# Antibody Fv design against a nuclear transport factor 2 family protein

The target was a nuclear transport factor 2 family protein from Pseudonocardiaceae.

Target sequence: MANTRTIEVSDETLARVRLLQSAWQASADAVIDRLLNAFMQFDAAEPDRLEVHATYDGNLVKGSFDVRTRHLTITEGPLAGQSFKSPSGAAMALVRHLNPEVHNNRNGWTFWTITGTGHPLQTVRSDGPRRFT

Starting Fv, with each chain numbered sequentially: VH: DVQLQESGPSLVKPSQTLSLTCSVTGDSITRQPWSWIRKFPGNRLEYMGYVFDEDDINYNPSLKSRISITRDTSKNQYYLDLNSVTTEDTATYYCANLQGDYWGQGTLVTVSA VL: DIVLTQSPATLSVTPGNSVSLSCRASQSVENVLHWYQQKSHESPRLLIKYASERESGIPSRFRGRGRGTRFRLSINSVETEDFGMYFCQQANELPLTFGGGTKLEIK

Co-folded model of the target and the binder:
């Protein structure tokens, strides 16, 4: 078991921590740790990549979407290890691979789902509340 | 709030290039893909294409090599160029994000001699 | 390209009555089908995304359903501000395509 301690904070500070706990679905300890890592510039927390997935023709395919470059690398399933310059390029390659007899012109921005949130990739934005900084 | 505003000429002669600008305020254009859609007389809507970055651009095959969609992130603007226009390109042109929840007001472009 | 066929082309209704608009796709678009409203001199307004998800701020009298190739938009108890054009749009494949529209007008 991890050793824990308490600290005294103002009511206003506690309210802010509680707001982040709700927004992040996290313990007070996790919220504070995340904020400290961000401030101290440790190896924390802002992913350069989003995990994504798609199901096509009964095949679950997982990928990693690079937020900076907008490239998509397929990480598990058919075509694992391949990288594509766009989500649509990845979707079209996957459809061509799994079902070569159909037209493969898929919209990658609706084909890929952000893992965890369940939202289509086209919604890619900051996931945090905009007013808690 | 995200707002989009089209600007450009309202009249273009046949064989010329139609050039439009979409000015975006309230968010950076780098955060999502942006599209052009046009509405012909008779209420037919046509998707023209989208741009996200230099590696993620898509054009409607019906426009083939006549279309170019570009962006300038320093101005937070993206652009439509449609080459070799004819009277059949007369339409109201809209900019919109690819999700379709933000639209500009539209600009009528008439192609006439 | 995926062709979306909307019917009827025009639908006349007395306010307070309910209507249902149809959209048929030439091939499956799964649930990636959106509905837009466009009033005179306005831009299209997203009503329903992914066949059945109402966009924020859209009244509950608007309901979408469908999957695959057949979709419907229902408007319960039509109000005077509901008159205008309604378009379906698929986003499953590129190029994105729109239906020909249904004009909802006062009877």
């Amino acid at each position: 078991m991890a050793n824990t301690r308490t600290i005294e904070v103002s009511d206003e500070t506690l309210a802010r921590v509680r707001l982040l706990q709700s927004a992040w679905q996290a313990s007070a300890d996790a919220v504070i740790d995340r904020l400290l890592n961000a401030f101290m510039q440790f190896d924390a927390a802002e992913p350069d990549r989003l995990e994504v997935h798609a199901t096509y023709d009964g095949n679950l395919v997982k990928g990693s979407f690079d937020v900076r470059t907008r490239h998509l690398t397929i990480t598990e399933g058919p075509l694992a290890g391949q990288s594509f310059k766009s989500p649509s390029g990845a979707a079209m390659a996957l459809v061509r691979h799994l079902n070569p007899e159909v037209h493969n012109n898929r919209n990658g921005w609706t084909f890929w789902t952000i893992t965890g949130t369940g939202h289509p990739l086209q919604t890619v934005r900051s996931d945090g509340p905009r007013r808690f900084t | 709030d995200v707002q989009l505003q089209e600007s450009g000429p309202s009249l273009v002669k046949p064989s010329q290039t139609l050039s439009l600008t979409c000015s975006v305020t309230g968010d950076s254009i780098t955060r999502q893909p942006w599209s052009w859609i046009r509405k012909f007389p008779g209420n037919r809507l046509e998707y023209m294409g989208y741009v996200f970055d230099e590696d993620d651009i898509n054009y409607n095959p019906s426009l083939k090599s006549r279309i170019s969609i570009t962006r300038d992130t320093s101005k937070n603007q993206y652009y439509l160029d449609l080459n070799s226009v004819t009277t059949e390109d007369t339409a109201t042109y809209y900019c919109a994000n690819l999700q379709g929840d933000y639209w500009g007001q539209g600009t009528l472009v008439t192609v006439s001699a | 390209d995926i062709v979306l066929t909307q019917s009827p082309a025009t639908l006349s209704v007395t306010p307070g009555n309910s209507v249902s608009l149809s959209c048929r796709a030439s091939q499956s678009v799964e649930n990636v089908l959106h509905w837009y409203q466009q009033k005179s001199h306005e831009s299209p307004r997203l009503l329903i995304k992914y066949a059945s998800e109402r966009e924020s701020g859209i009244p509950s009298r608007f309901r979408g359903r469908g999957r695959g190739t057949r979709f419907r938009l229902s408007i319960n108890s039509v109000e005077t501000e509901d008159f205008g054009m309604y378009f379906c749009q698929q986003a499953n494949e590129l190029p994105l395509t729109f239906g020909g529209g249904t004009k909802l007008e006062i009877k």

All structures and binding changes here were computed predictions, not laboratory measurements.

## Trial 1: heavy-chain L98Q and light-chain E93F

This pair was predicted to be advantageous and became the parent sequence. The starting Fv had no reliable binding pose to compare with. In the mutant, heavy-chain Gln98 in CDR-H3 hydrogen-bonded to target Asn107 and Gln122, which a leucine side chain cannot do. Light-chain Phe93 in CDR-L3 lay against target Asn104 and Arg106. Either mutation could have helped settle the pose.

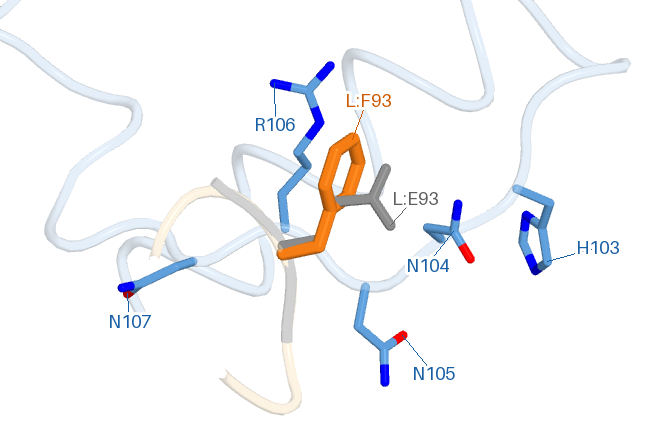
Light-chain E93F near target Asn104 and Arg106, with the old side chain gray, the new one orange and target residues blue. Each close-up shows one of several predicted models, with close polar atoms joined by dashes; the text goes by what most predictions agree on, which may be fewer bonds.

## Trial 2: heavy-chain R31K and light-chain A91L/N92L

Together these were predicted to be advantageous, and all three were kept. In CDR-H1, heavy-chain Arg31 had rested on target Arg125, whereas Lys31 only grazed Val124 and Ser126, possibly easing repulsion between positive charges. Light-chain positions 91 and 92 retained their backbone hydrogen bonds, the former to target Asn107 and Thr110 and the latter to Asn107. Light-chain Glu30 lost a salt bridge to target Arg106, so the contacts did not clearly explain the gain.

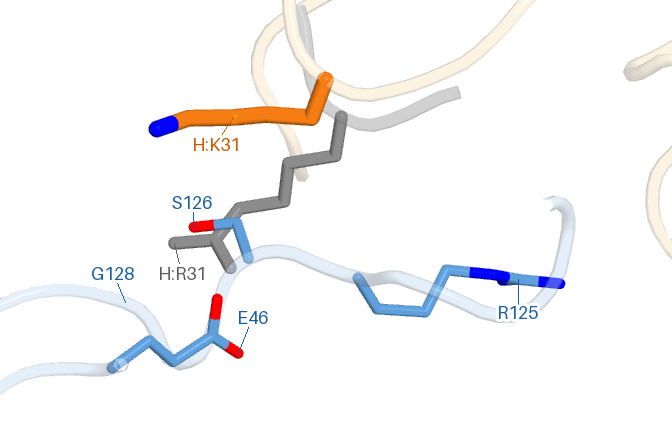
Heavy-chain R31K near target Arg125 and Ser126.

## Trial 3: heavy-chain Q98M

Q98M was predicted to be tolerated, with no real change, and the parent sequence stood. Methionine gave up the hydrogen bonds to target Asn107 and Gln122 but packed against Asn107 and Trp109, while heavy-chain Gln99 gained a hydrogen bond to the Gln122 backbone. These contacts apparently offset the loss.

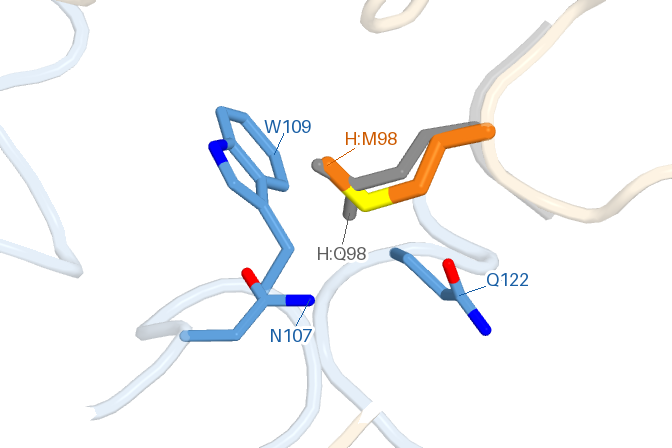
Heavy-chain Q98M with target Asn107, Trp109 and Gln122.

## Trial 4: light-chain L91D/L94N

The double mutation was predicted to be damaging and was dropped. Both CDR-L3 positions kept their backbone hydrogen bonds and added polar contacts: Asp91 to target Asn107, and Asn94 to target Asn105 and the Arg106 backbone. However, heavy-chain Gln98 lost both hydrogen bonds, and heavy-chain Pro33 came off target Trp109. The new bonds may not have repaid those losses and the cost of stripping water from polar groups.

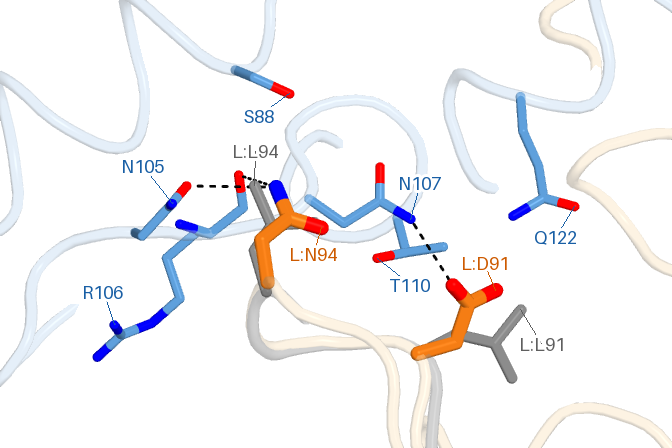
Light-chain L91D/L94N beside target Asn105, Arg106, Asn107 and Thr110.

## Trial 5: heavy-chain Q98L

Restoring the original leucine was predicted to be damaging, so Gln98 stayed. Leu98 touched only target Trp109, losing the bonds to Asn107 and Gln122. Since methionine had been tolerated, the site probably suited a longer, unbranched side chain able to reach Asn107. This reversion also isolated a benefit from L98Q.

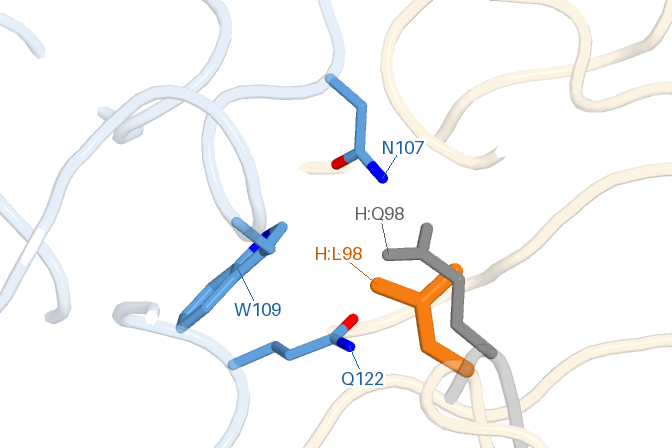
Heavy-chain Q98L with target Asn107, Trp109 and Gln122.

## Trial 6: light-chain L94F

Phenylalanine here was predicted to be advantageous and joined the parent sequence. Leu94 had packed against target Arg106 and Asn107 and formed a backbone hydrogen bond with Asn105. Phe94 preserved these, extended its packing to Ser88 and Asn105, and made another backbone bond to Asn105. The broad ring likely covered more of this polar surface.

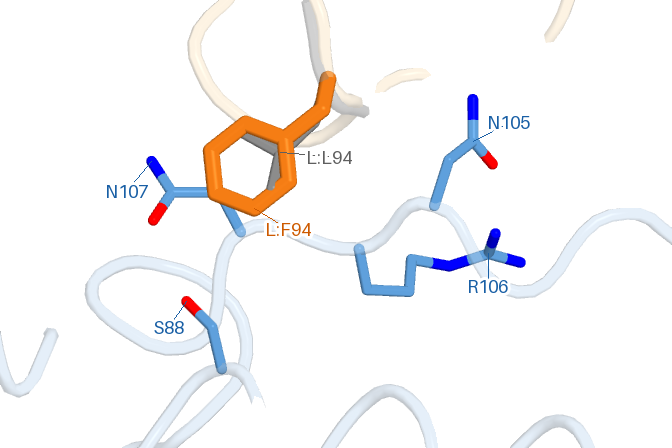
Light-chain L94F with target Ser88, Asn105, Arg106 and Asn107.

## Trial 7: heavy-chain F52L

F52L was predicted to be advantageous and was carried forward. Both side chains at this CDR-H2 position packed against target Arg70 and Trp109, so the contacts offered no explanation. The smaller leucine may simply have fitted better.

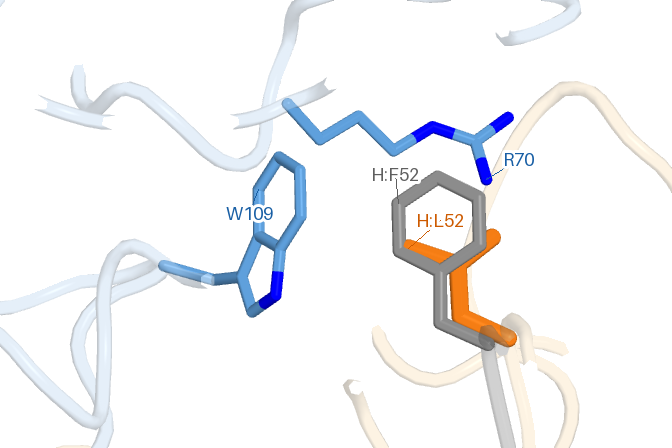
Heavy-chain F52L with target Arg70 and Trp109.

## Trial 8: heavy-chain Q99L and light-chain L96F

This combination was predicted to be severely damaging and was discarded. Heavy-chain Leu99 still touched target Gln122 but lacked the glutamine's hydrogen bond to Arg125. Light-chain Phe96 contacted target Asn107, as leucine had. The pose shifted, breaking the bond from heavy-chain Gln32 to Arg125 and costing light-chain Phe94 its Ser88 packing and its bond to the Asn105 backbone. Crowding by either new side chain could have been responsible.

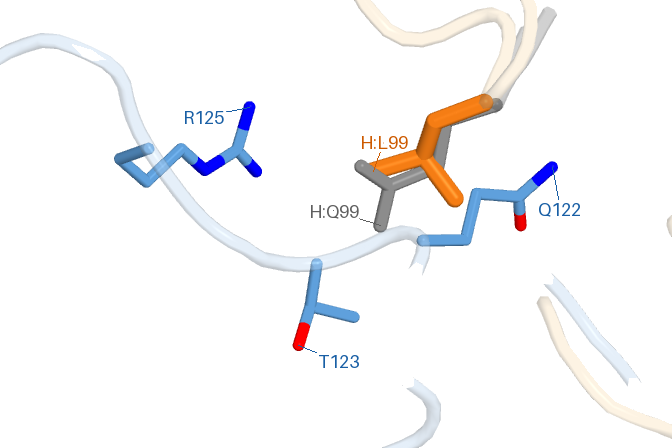
Heavy-chain Q99L near target Gln122, Thr123 and Arg125.

## Trial 9: heavy-chain K31Y/Q32D/D101G

The three mutations were predicted to be tolerated but brought no gain, leaving the parent sequence unchanged. Tyr31 lay on target Arg125, replacing the lysine's contacts with Ser126 and Asp127. Asp32 turned the glutamine's hydrogen bond to Arg125 into a salt bridge, and heavy-chain Asp27 formed another. Gly101 lost the aspartate's marginal contact with Arg125, while hydrogen bonds from heavy-chain Thr30 to target Arg70 and Gln99 to Arg125 disappeared. Gains and losses seemed to cancel.

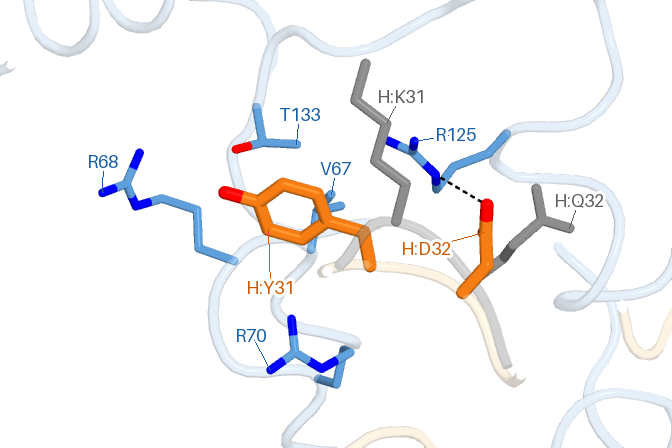
Heavy-chain K31Y/Q32D near target Arg70 and Arg125, with the old binder laid onto the new pose.

## Trial 10: heavy-chain Q98Y/D101Q

These CDR-H3 mutations were predicted to be strongly damaging and were not kept. Tyr98 hydrogen-bonded to target Asn107 and packed against Trp109 but lost Gln122, and Gln101 made no lasting contact. Heavy-chain Gln32 and Pro33 separated from target Arg125 and Trp109, respectively, although heavy-chain Asp27 gained a salt bridge to Arg125. The bulky tyrosine may have displaced CDR-H1, but it was not tested alone.

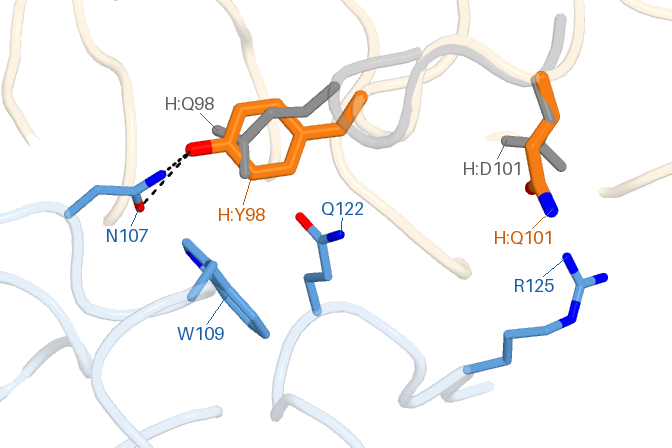
Heavy-chain Q98Y/D101Q with target Asn107, Trp109, Gln122 and Arg125.

## Trial 11: heavy-chain Q32T and light-chain H34R

The pair was predicted to be highly damaging, and the parent sequence was retained. Heavy-chain Thr32 packed against target Trp109 and Gln122, abandoning the glutamine's hydrogen bond and packing with Arg125. Heavy-chain Lys31 also came off target Ser126. In CDR-L1, light-chain Arg34 hydrogen-bonded to target Gln122, which histidine had only brushed. Releasing Arg125 or burying a new positive charge could each account for the result.

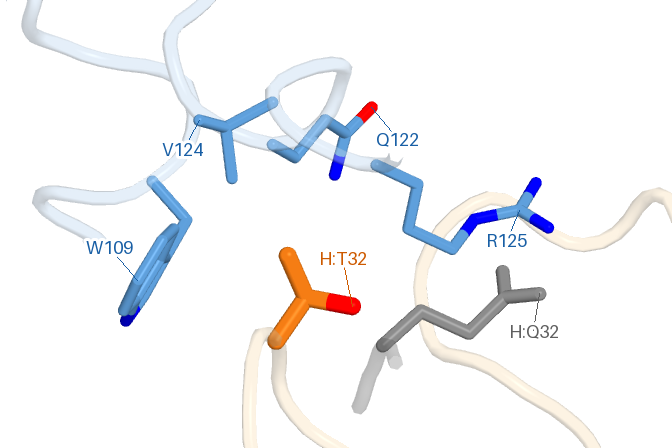
Heavy-chain Q32T near target Trp109, Gln122 and Arg125.

## Trial 12: heavy-chain Q99A

Alanine at position 99 was predicted to be advantageous and was adopted. It kept the packing against target Gln122 without the hydrogen bond to Arg125, so that bond was evidently dispensable. Target Arg70 gained a hydrogen bond to the backbone of heavy-chain Lys31 and lost its salt bridge to heavy-chain Asp53. A small side chain may have let the loops seat more comfortably.

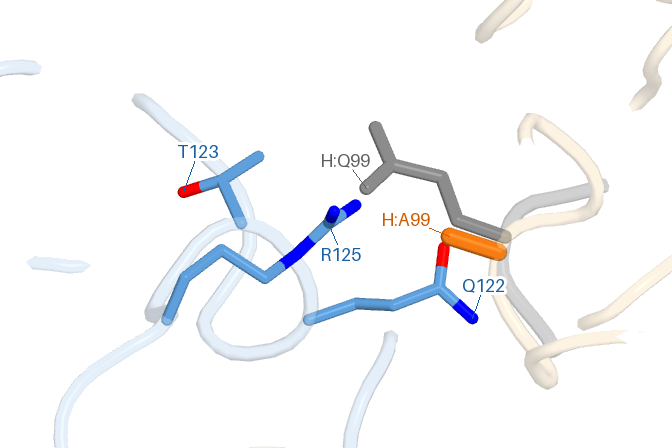
Heavy-chain Q99A near target Gln122, Thr123 and Arg125.

## Trial 13: heavy-chain P33E

P33E was predicted to be severely damaging, so proline remained. Glu33 kept the packing against target Trp109 and added a hydrogen bond to it. Target Arg70 switched back from heavy-chain Lys31 to Asp53, and light-chain Leu96 lost contact with target Asn107. Proline probably helped shape CDR-H1, and a carboxylate would be costly to bury beside the tryptophan.

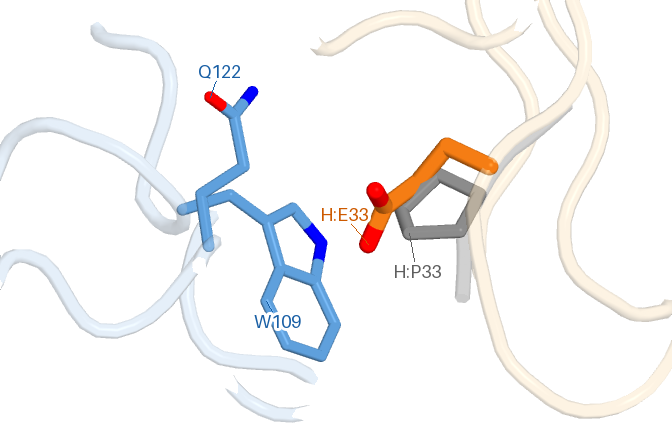
Heavy-chain P33E with target Trp109 and Gln122.

## Trial 14: light-chain L91R

This mutation was predicted to be strongly damaging and was set aside. Leu91 had made backbone hydrogen bonds to target Asn107 and Thr110, but with arginine no reliable pose emerged. There may have been no room for a long, charged side chain here.

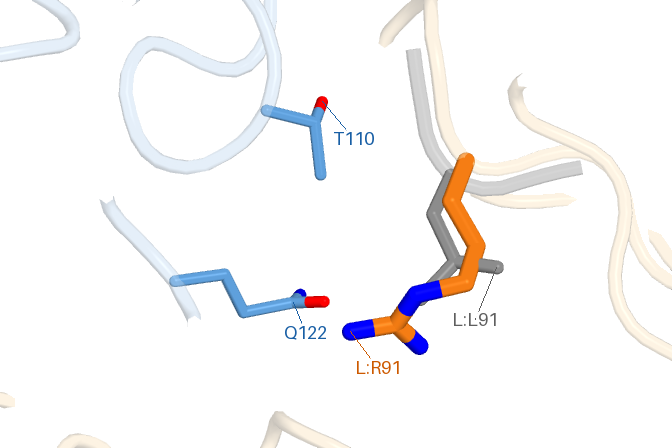
Light-chain L91R near target Thr110 and Gln122, with the variant laid onto the earlier design's pose.

## Trial 15: heavy-chain Y50T

Y50T was predicted to be highly damaging and was not adopted. Tyr50 in CDR-H2 had only skimmed target Ser88 and Trp109, and threonine made no steady contact. Heavy-chain Thr30 and Lys31 lost their contacts with target Asp127, and Lys31 its bond to Arg70. That arginine regained heavy-chain Asp53 but also neared the like-charged heavy-chain Arg71. These wider changes suggested that the tyrosine supported the surrounding loops.

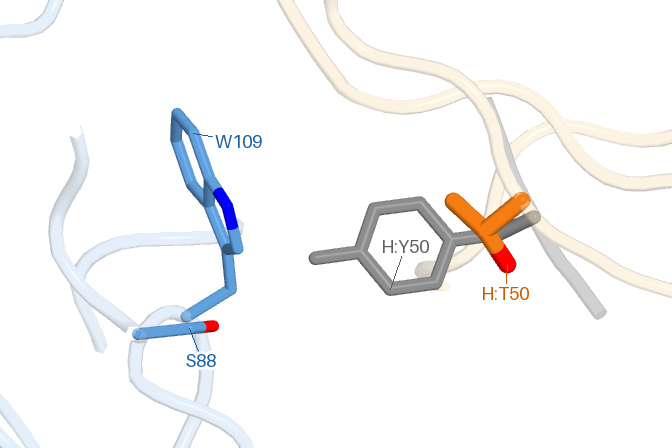
Heavy-chain Y50T with target Ser88 and Trp109.

## Trial 16: heavy-chain T30Y and light-chain L91K

Combined, these were predicted to be severely damaging, and neither was kept. Heavy-chain Tyr30 retained the backbone bond to target Arg70 but lost the threonine's hydrogen bond to Asp127. Light-chain Lys91 kept its backbone bonds, yet heavy-chain Gln98 and Ala99 lost target Gln122, and light-chain Leu96 lost Asn107. This fitted a poor tolerance for charge at position 91, though T30Y may have contributed.

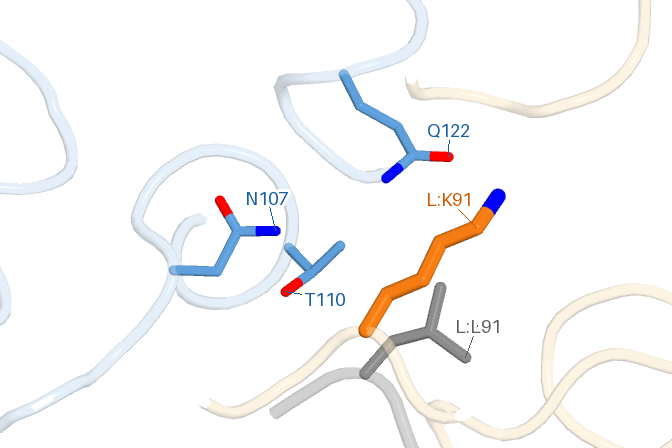
Light-chain L91K near target Asn107, Thr110 and Gln122.

## Final design

The best design came from trial 12 and carried heavy-chain R31K/F52L/L98Q/Q99A and light-chain A91L/N92L/E93F/L94F. It was predicted to bind far better than the starting Fv, with a confidently modelled interface.

Final Fv: VH: DVQLQESGPSLVKPSQTLSLTCSVTGDSITKQPWSWIRKFPGNRLEYMGYVLDEDDINYNPSLKSRISITRDTSKNQYYLDLNSVTTEDTATYYCANQAGDYWGQGTLVTVSA VL: DIVLTQSPATLSVTPGNSVSLSCRASQSVENVLHWYQQKSHESPRLLIKYASERESGIPSRFRGRGRGTRFRLSINSVETEDFGMYFCQQLLFFPLTFGGGTKLEIK

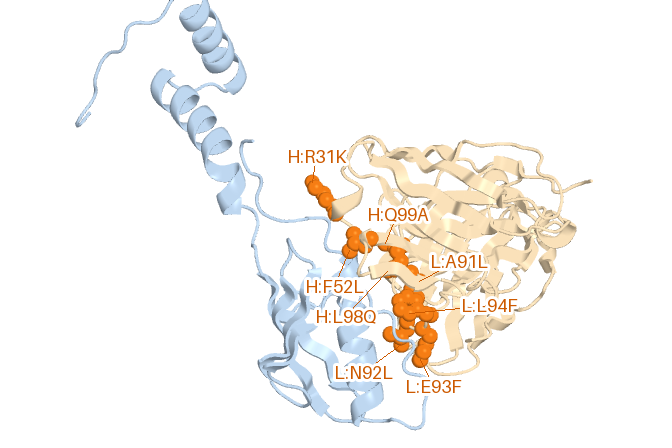
The final complex, with the target pale blue, the binder pale orange and side chains that differ from the start as orange spheres.

## What the target wants from a binder

The predictions favored a hydrophobic CDR-L3 whose backbone hydrogen-bonded to target Asn105, Asn107 and Thr110. Light-chain Phe94 spread from target Ser88 to Asn107, while light-chain Leu92 and Phe93 covered Arg106. In CDR-H3, they favored an unbranched glutamine or methionine at heavy-chain 98, reaching target Asn107, and a small alanine at 99 against Gln122.

Around target Trp109, compact, nonpolar heavy-chain Pro33 and Leu52 were preferred, with heavy-chain Tyr50 retained nearby. Heavy-chain Thr30 and Lys31 engaged target Arg70 and Asp127. Target Arg125 appeared to suit polar or acidic partners, supplied by heavy-chain Gln32 and Asp101.

The predictions argued against arginine at light-chain 91, and against leucine at 98, glutamate at 33 and threonine at 50 in the heavy chain. Other charges at light-chain 91 and added bulk at heavy-chain 98 or light-chain 96 also looked unfavorable, though these were seen only in combinations. Extra hydrogen bonds did not improve predicted binding when they came with the loss of several neighboring contacts.